# Fitting an antibody to the S4 domain of YtzG

Let's begin with a tyrosine. It sits on a target loop, where both chains of our antibody Fv meet it. That target is the S4 RNA-binding domain of YtzG, an uncharacterized RNA pseudouridine synthase from Bacillus subtilis.

The target: MRLDKLLANSGYGSRKEVKAVVKAGAVMIDGKPAKDVKEHVDPDTQEVTVYGEPVDYREFIYLMM

Our starting antibody: VH: QVQLVQSGAEVKKPGASVKVSCKAFGYDVTRRVIHWVRQAPGQGLEWVGWITFYKGETNYAQKFQGRVTMTRDTSISTAYMELSRLRSDDTAVYYCARLNSPRRALDIWGQGTMVTVSS VL: DIQMTQSPSSVSASVGDRVTIACRASESVDILLNWYQQRPGKAPQLLIYAADRLQSGVPSRFSGSGSGTDFTLTINSLQPEDFATYYCQQLWSMTATFGGGTKLEIK

Predicted complex (target, then binder):
Amino acid sequence: MRLDKLLANSGYGSRKEVKAVVKAGAVMIDGKPAKDVKEHVDPDTQEVTVYGEPVDYREFIYLMM
Amino acid sequence: QVQLVQSGAEVKKPGASVKVSCKAFGYDVTRRVIHWVRQAPGQGLEWVGWITFYKGETNYAQKFQGRVTMTRDTSISTAYMELSRLRSDDTAVYYCARLNSPRRALDIWGQGTMVTVSS
Amino acid sequence: DIQMTQSPSSVSASVGDRVTIACRASESVDILLNWYQQRPGKAPQLLIYAADRLQSGVPSRFSGSGSGTDFTLTINSLQPEDFATYYCQQLWSMTATFGGGTKLEIK
């Protein structure tokens, strides 16, 4: 899925806020800074962190249901 | 109620070490991050570093590299900051603060721990 | 490291006044700028995040603005409880940096 969709669905804010966090280098994919909000990630096999906190979109999506 | 409760005030001599604890109540720390910030008397806020509970990863301000060690014990929801080779200019109130990652801000602060370094 | 410069370092004002506090970053932090209030003898409290978003429970007389390098905190109609020290803080990088603070005193 797209990184910006993952972060928005995980509660990291508006498109503007998500873009700022990625541009800041605060989003890591398997320990490497993400470069682009449109980049694809597989949250089942890749670890995404924001400011050192792991993103758990499966738990967030469950709570939203 | 969410809160961070820190250990009590310490008086130390130059060259000693101090270890401050920060216990979390009212939330799950497993995926969370704690920042440490200090404030010398009459001065501003100075960032010391952060630690993740998940992996125990740390990031220290350059000024504290080699003198600070941050650890955590997830089973008791507690973070620690140890500062070694204390100097008189390490006299400060030391705060722990919780990162709110979605808001990119420190939303809950401990009450502070006064550390006094005097000969 | 990104340096944060606040101005003024202190301001004297009366209840009911409008006060504006400035914060400048040495390089762009986009909107990733926070404001904290610290009352004497107390821990800091989050006031504003993401440059202009009020933290829950913060009165609407507080507002933030700016992006990039230049930010302001505005307090409309000062109240007695607003006399405190205010800090800006960037979280753009994986490190945090605070401004030097602005002490707001009663005139």
């Amino acid at each position: 899925m797209r990184l910006d969709k993952l972060l928005a669905n995980s509660g990291y804010g508006s498109r503007k806020e998500v873009k700022a966090v990625v541009k800041a280098g605060a989003v890591m994919i398997d320990g490497k800074p993400a470069k682009d909000v449109k980049e694809h990630v597989d949250p089942d096999t890749q670890e995404v962190t924001v400011y050192g906190e792991p993103v758990d979109y499966r738990e967030f999506i469950y709570l939203m249901m | 109620q969410v809160q961070l409760v820190q250990s009590g005030a310490e008086v130390k001599k130059p060259g000693a070490s101090v270890k401050v604890s920060c216990k979390a109540f009212g939330y799950d720390v497993t995926r969370r991050v704690i920042h440490w910030v200090r404030q010398a008397p009459g001065q501003g806020l100075e960032w010391v570093g952060w630690i993740t509970f998940y992996k125990g990863e740390t990031n220290y301000a350059q000024k504290f590299q080699g003198r600070v060690t941050m650890t955590r014990d997830t089973s008791i929801s507690t973070a620690y900051m140890e500062l070694s080779r204390l100097r008189s200019d390490d006299t400060a109130v030391y705060y722990c603060a919780r990162l709110n990652s979605p808001r990119r801000a420190l939303d809950i602060w401990g009450q502070g721990t006064m550390v006094t370094v005097s000969s | 490291d990104i340096q944060m410069t606040q101005s003024p370092s202190s301001v004297s004002a009366s209840v009911g006044d409008r006060v504006t506090i400035a914060c400048r970053a040495s390089e762009s932090v986009d909107i990733l700028l926070n404001w904290y209030q610290q009352r004497p003898g107390k821990a800091p409290q989050l006031l504003i995040y993401a440059a202009d978003r009020l933290q829950s429970g913060v009165p609407s007389r507080f507002s933030g603005s700016g992006s990039g390098t230049d930010f302001t905190l505005t307090i409309n109609s000062l109240q007695p409880e607003d006399f405190a020290t205010y800090y800006c803080q960037q979280l753009w990088s994986m490190t945090a940096t605070f401004g030097g603070g602005t002490k707001l005193e009663i005139k």

Every structure and outcome here is computed rather than measured, so real binding may differ. Numbering runs sequentially along each chain, not by an antibody scheme.

Our tyrosine is target Tyr51. The heavy chain covers its loop, including target Gly52, Glu53 and Pro54, while the light chain lies against the target helix around Ala20. Each round alters the best design so far, which we'll call the reference, and is judged against it.

## Round 1: Heavy-chain Val33Arg

We start in CDR-H1, where valine rests against target Gly52 and Glu53. Arginine here is predicted to be harmful. It forms a salt bridge with Glu53 and a hydrogen bond to the target's Tyr51 backbone, but heavy-chain Arg32 loses its own bridge to Glu53. We may simply be swapping charge partners while crowding the loop.

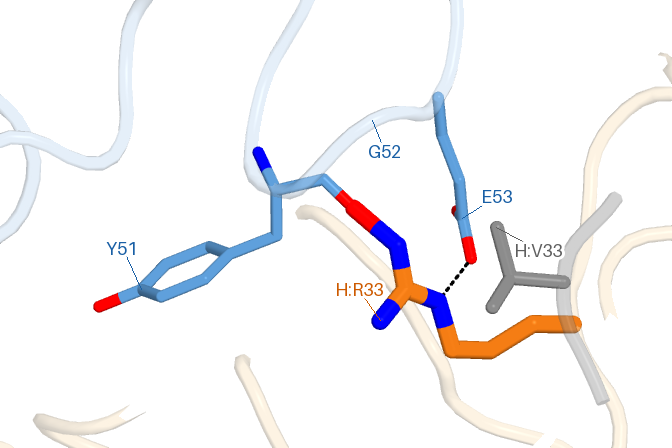
Heavy-chain Val33Arg, with the old side chain gray, the new one orange, and target Tyr51, Gly52 and Glu53 blue. The close-ups each come from a single predicted structure, whose polar contacts are dashed; the description keeps to bonds found in a majority of the models.

## Round 2: Heavy-chain Val33His/Tyr54Asp

Now that valine changes along with a CDR-H2 tyrosine that leans on target Pro54. The pair is predicted to be harmful. Histidine keeps the valine's partners, but aspartate finds no lasting contact, and heavy-chain Lys55 loses its bridge to target Glu47. An acid probably suits this acidic neighborhood poorly, though either change could be responsible.

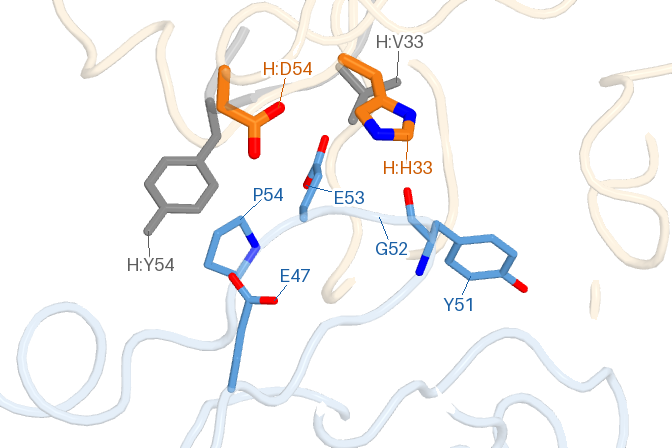
Heavy-chain Val33His/Tyr54Asp beside target Glu47, Gly52, Glu53 and Pro54.

## Round 3: Heavy-chain Ser101Pro

This CDR-H3 serine hydrogen-bonds to the target's Val50 backbone and touches its Glu53. Proline is predicted to be harmful. We get no reliable bound structure to inspect, but proline lacks the hydroxyl and restricts the backbone, either of which might matter.

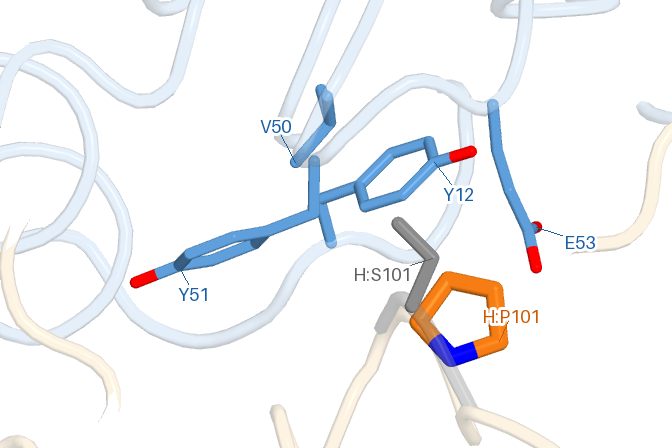
Heavy-chain Ser101Pro with target Tyr12, Val50, Tyr51 and Glu53.

## Round 4: Heavy-chain Thr52Ser/Leu106Phe

The CDR-H2 threonine sits against target Gly52, while the CDR-H3 leucine has no consistent target contact. Together, the changes are predicted to be helpful, and both enter the reference.

The new serine hydrogen-bonds to Gly52's backbone, and the phenylalanine still has no steady partner on the target. Heavy-chain Ser101 trades its bond to target Val50 for bonds to target Tyr12 and Glu53. Perhaps dropping threonine's methyl lets the hydroxyl settle better, but we can't divide the credit.

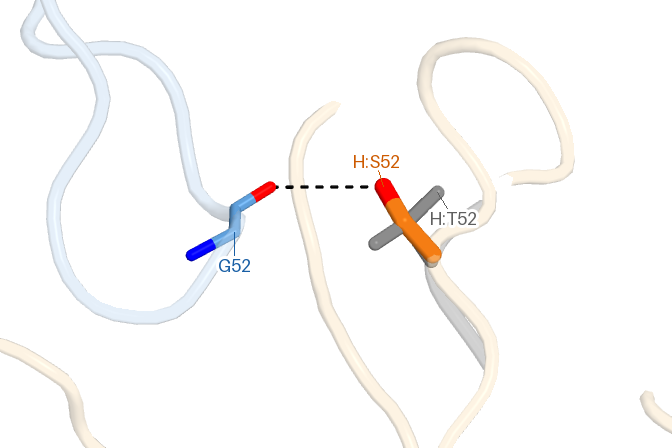
Heavy-chain Thr52Ser beside target Gly52.

## Round 5: Heavy-chain Val33Ile/light-chain Leu32Ile

Next come two conservative swaps. The valine touches target Gly52 and Glu53, and the CDR-L1 leucine touches target Ala20 and Val21. This combination is predicted to be harmful. Both isoleucines keep those partners, yet heavy-chain Ser52 loses its hydrogen bond and heavy-chain Leu99 leaves target Tyr51. Small differences in shape may displace the neighbors.

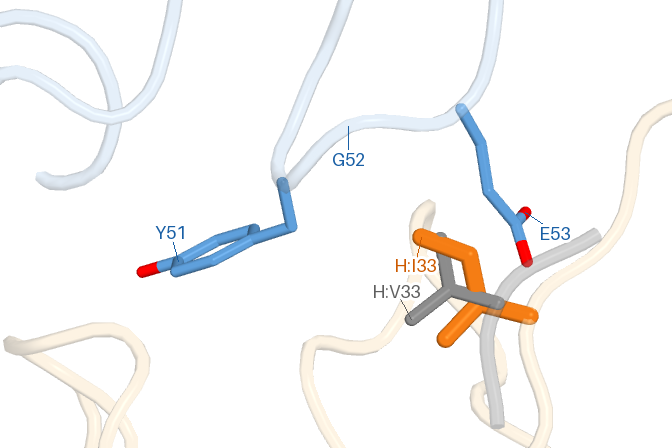
Heavy-chain Val33Ile with target Tyr51, Gly52 and Glu53.

## Round 6: Heavy-chain Ser101Asp/light-chain Met94Gly

The serine now bonds to target Tyr12 and Glu53, and the CDR-L3 methionine covers target Ala26, Met28 and Tyr51. Replacing both is predicted to be very harmful. Aspartate keeps the Tyr12 bond but puts negative charge beside Glu53, while glycine only grazes Tyr51. Repulsion and lost packing plausibly both contribute.

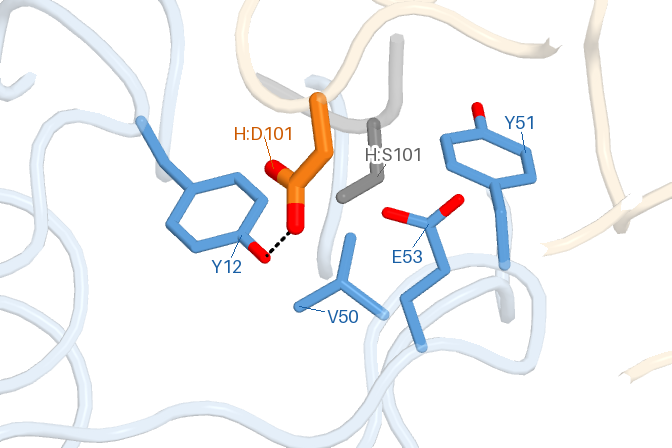
Heavy-chain Ser101Asp among target Tyr12, Val50, Tyr51 and Glu53.

## Round 7: Heavy-chain Ser52Leu/Pro102Trp

What about larger side chains? The serine bonds to target Gly52, and the CDR-H3 proline rests on target Tyr12. Enlarging them is predicted to be harmful. Tryptophan bonds to the target's Ser10 backbone and covers its Gly11 and Tyr12, but leucine scarcely reaches Gly52, and heavy-chain Ser101 loses its Tyr12 bond. The added surface apparently fails to repay those losses.

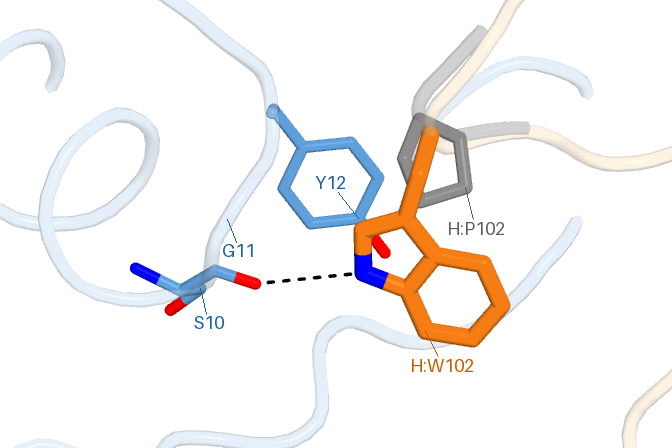
Heavy-chain Pro102Trp beside target Ser10, Gly11 and Tyr12.

## Round 8: Light-chain Ile31Val/Leu91Asp

Here the CDR-L1 isoleucine touches target Glu17, and the CDR-L3 leucine holds target Tyr51 through packing and a backbone hydrogen bond. The predicted effect is strongly harmful. Valine merely brushes target Lys16, and aspartate keeps the backbone bond without the packing. Putting a charge where leucine met the tyrosine is a likely cost, though not one we've isolated.

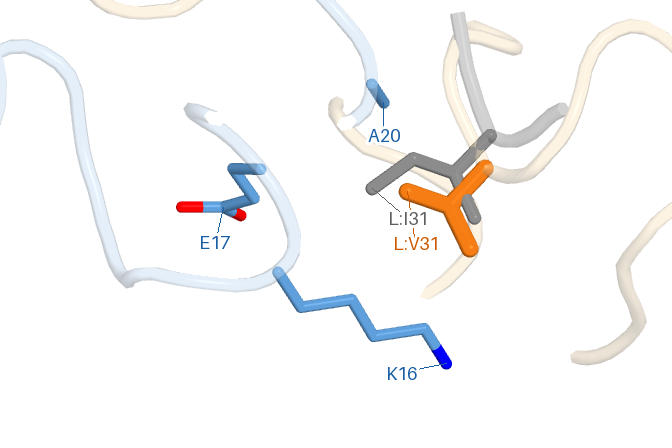
Light-chain Ile31Val with target Lys16, Glu17 and Ala20.

## Round 9: Heavy-chain Val33Ala/Ser52Asn

Both old residues meet target Gly52, valine by packing and serine by a hydrogen bond. Changing them together is predicted to be very harmful. Asparagine preserves the bond, but alanine reaches only target Glu53, and heavy-chain Arg104 loses its bridge to target Glu17. A looser fit around the glycine may be the trouble.

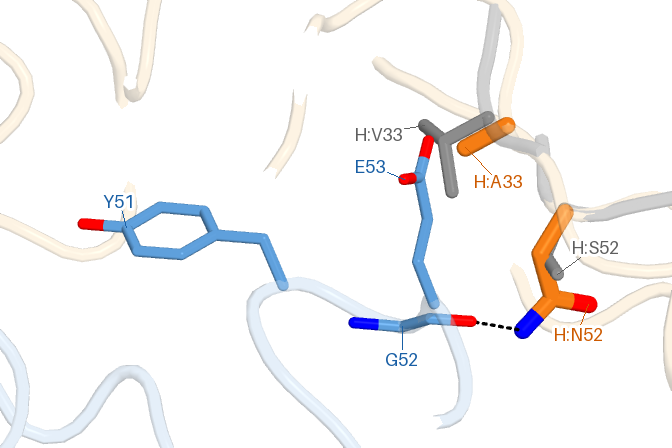
Heavy-chain Val33Ala/Ser52Asn around target Tyr51, Gly52 and Glu53.

## Round 10: Heavy-chain Arg31Glu/Arg32Asp

These CDR-H1 arginines form salt bridges with target Asp56 and Glu53, respectively. Reversing both charges is predicted to be severely harmful. No trustworthy arrangement of the complex emerges, so we can only infer that the new acids repel this acidic stretch.

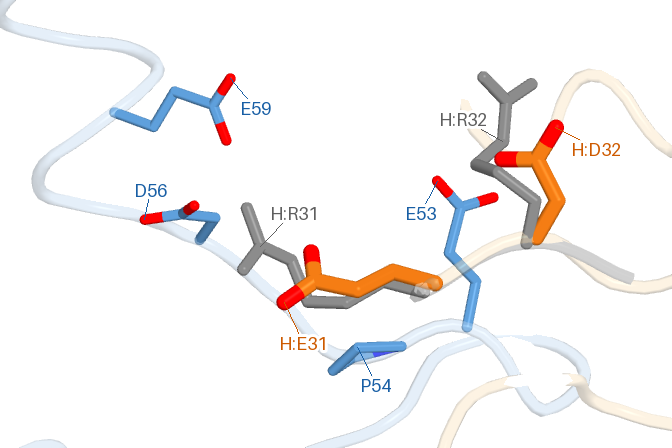
Heavy-chain Arg31Glu/Arg32Asp with target Glu53, Pro54, Asp56 and Glu59.

## Round 11: Light-chain Asp30Phe

Over at the helix, this CDR-L1 aspartate touches target Ala20 and pairs with target Lys23. Phenylalanine is predicted to be harmful. It keeps the Ala20 contact but cannot make the salt bridge, which suggests that the charge matters here.

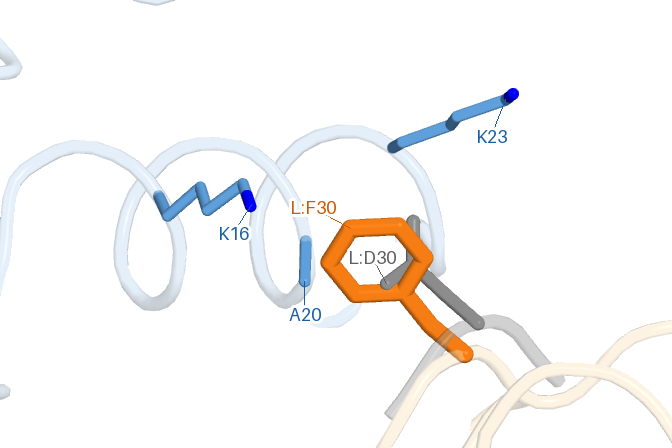
Light-chain Asp30Phe beside target Lys16, Ala20 and Lys23.

## Round 12: Heavy-chain Arg31Lys

This arginine lies against target Pro54 and Asp56, forming a salt bridge with the latter. Lysine is predicted to be harmless, with no clear gain, so the reference stays. It retains the Pro54 contact and the bridge, and either positive side chain seems to serve.

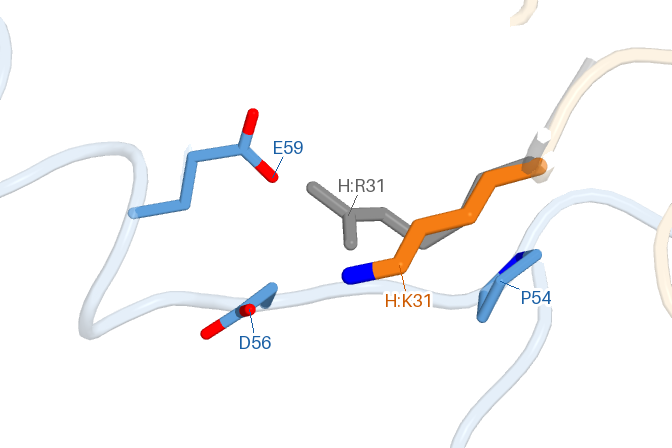
Heavy-chain Arg31Lys with target Pro54, Asp56 and Glu59.

## Round 13: Heavy-chain Val33Ala/Leu99Ile

The valine covers target Gly52 and Glu53, while the CDR-H3 leucine spans target Tyr51 and Glu53. This pairing is predicted to be very harmful. Alanine gives up Gly52, isoleucine gives up Glu53, and light-chain Met94 slips off Tyr51. New contacts appear nearby, but they probably can't replace the original fit.

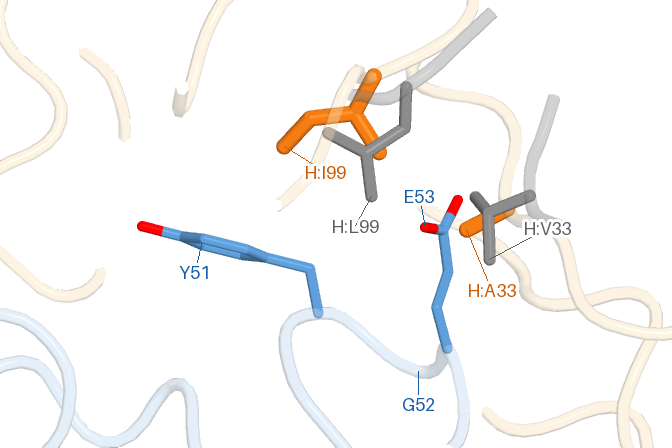
Heavy-chain Val33Ala/Leu99Ile beside target Tyr51, Gly52 and Glu53.

## Round 14: Heavy-chain Arg104Lys/Phe106Leu

This CDR-H3 arginine bonds to the target's Tyr12 backbone, pairs with its Glu17, and touches its Val21 and Tyr51. The phenylalanine has no stable target contact. The changes are predicted to be harmless, leaving us about level, and we keep the reference. Lysine retains everything except the Glu17 bridge, so that bridge may be dispensable, unless the two changes offset each other.

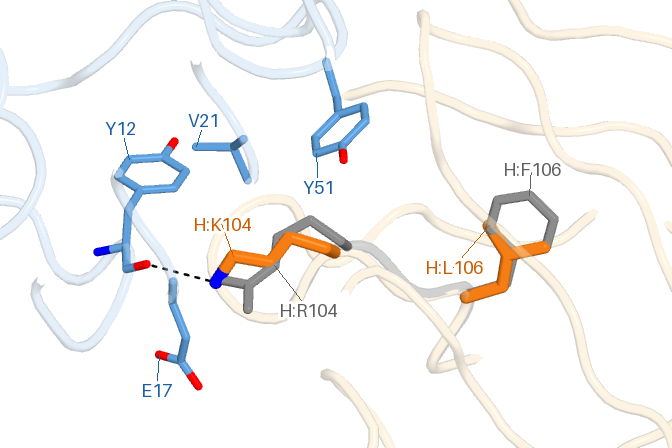
Heavy-chain Arg104Lys/Phe106Leu with target Tyr12, Glu17, Val21 and Tyr51.

## Round 15: Light-chain Asp30Glu/Leu91Val

We lengthen the acid paired with target Lys23 and shorten the leucine lying against target Tyr51. The result is predicted to be strongly harmful. Glutamate keeps the salt bridge, while valine keeps the backbone bond but loses the packing. As in round 8, suspicion falls on uncovering Tyr51, although CDR-H3 hydrogen bonds also shift.

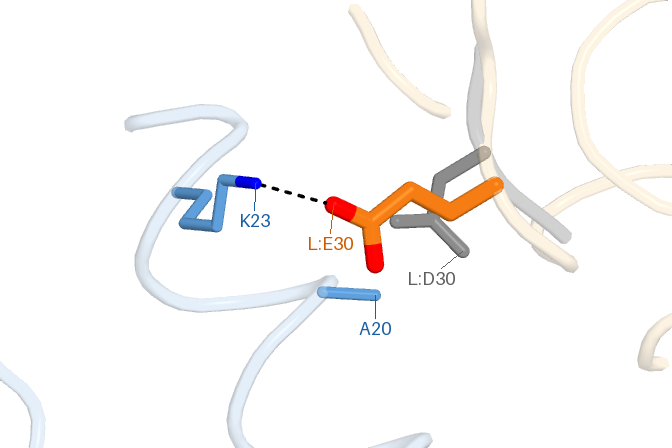
Light-chain Asp30Glu beside target Ala20 and Lys23.

## Round 16: Heavy-chain Arg104Ala

Now we cut back the arginine that reaches target Tyr12, Glu17, Val21 and Tyr51. This is predicted to be helpful, and alanine joins the reference.

Alanine touches only Tyr51, but look at the helix: light-chain Asp30 gains packing against target Lys23, and light-chain Ile31 against target Lys16 and Ala20. Removing a long, charged side chain may let the light chain sit closer, which would also explain why lysine brings no apparent gain.

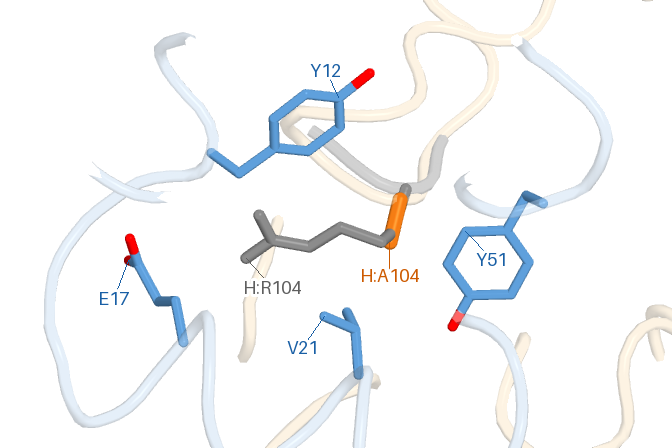
Heavy-chain Arg104Ala among target Tyr12, Glu17, Val21 and Tyr51.

## Round 17: Heavy-chain Ser52Arg/light-chain Asp30Ala

In this reference, the serine only skims target Gly52, and the aspartate engages target Ala20 and Lys23. Replacing them is predicted to be harmful. Arginine pairs with target Glu47 and bonds to Gly52's backbone, but heavy-chain Tyr54 loses its hold on target Glu47 and Pro54. Alanine forfeits the Lys23 bridge. Either loss could outweigh the gains.

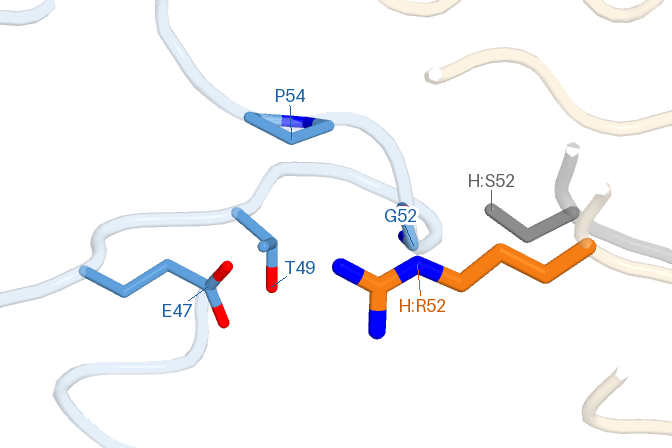
Heavy-chain Ser52Arg with target Glu47, Thr49, Gly52 and Pro54.

## Round 18: Heavy-chain Leu99Lys

This leucine nestles against target Tyr51 and Glu53. Lysine in its place is predicted to be very harmful. It keeps both contacts and even forms a salt bridge with Glu53, but heavy-chain Ser101 loses its bond to target Tyr12 and its packing against target Val50 and Glu53. Burying a charge and disturbing that serine probably cost more than the bridge returns.

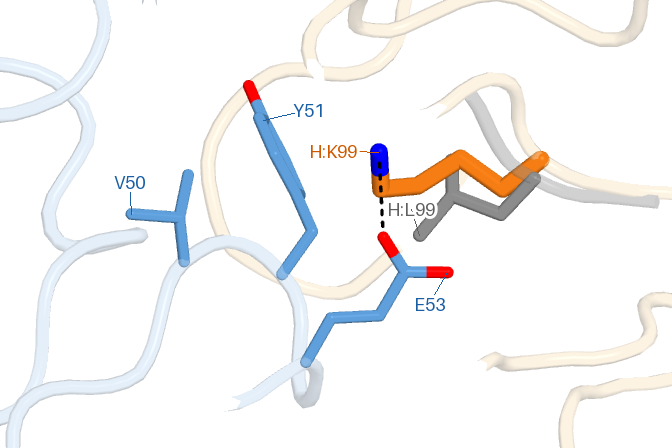
Heavy-chain Leu99Lys beside target Val50, Tyr51 and Glu53.

## What this target wants

Our best design comes from round 16 and carries heavy-chain Thr52Ser/Arg104Ala/Leu106Phe. It is predicted to be far better than the start, with a confidently modelled interface.

Its sequence: VH: QVQLVQSGAEVKKPGASVKVSCKAFGYDVTRRVIHWVRQAPGQGLEWVGWISFYKGETNYAQKFQGRVTMTRDTSISTAYMELSRLRSDDTAVYYCARLNSPRAAFDIWGQGTMVTVSS VL: DIQMTQSPSSVSASVGDRVTIACRASESVDILLNWYQQRPGKAPQLLIYAADRLQSGVPSRFSGSGSGTDFTLTINSLQPEDFATYYCQQLWSMTATFGGGTKLEIK

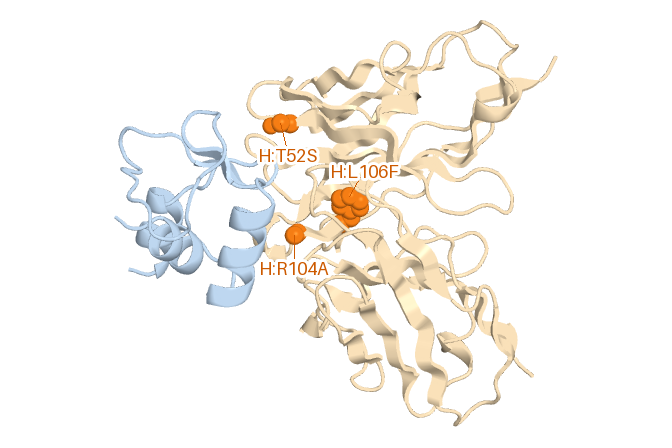
The final complex, with the target pale blue, the binder pale orange, and side chains that differ from the start as orange spheres.

So what do the predictions favor? Around target Tyr51, they favor nonpolar side chains: light-chain Leu91 and Met94, heavy-chain Leu99, and a small alanine at heavy-chain 104. Along target Gly52 and Glu53, they favor heavy-chain Val33 and small hydroxyl-bearing residues, heavy-chain Ser52 and Ser101. Several of these preferences rest on paired changes, and the separate value of heavy-chain Ser52 and Phe106 remains unresolved.

Toward the edges, they favor complementary charge: positive residues at heavy-chain 31 and 32 facing the acidic loop, and light-chain Asp30 facing target Lys23. Keeping heavy-chain Tyr54 against target Pro54 also appears useful.

They discourage acids facing that loop, proline at heavy-chain 101, and charges in the packing around target Tyr51. And they ask us to judge each contact by what happens to its neighbors, because here a design can gain a salt bridge and fare worse, or give one up and fare better.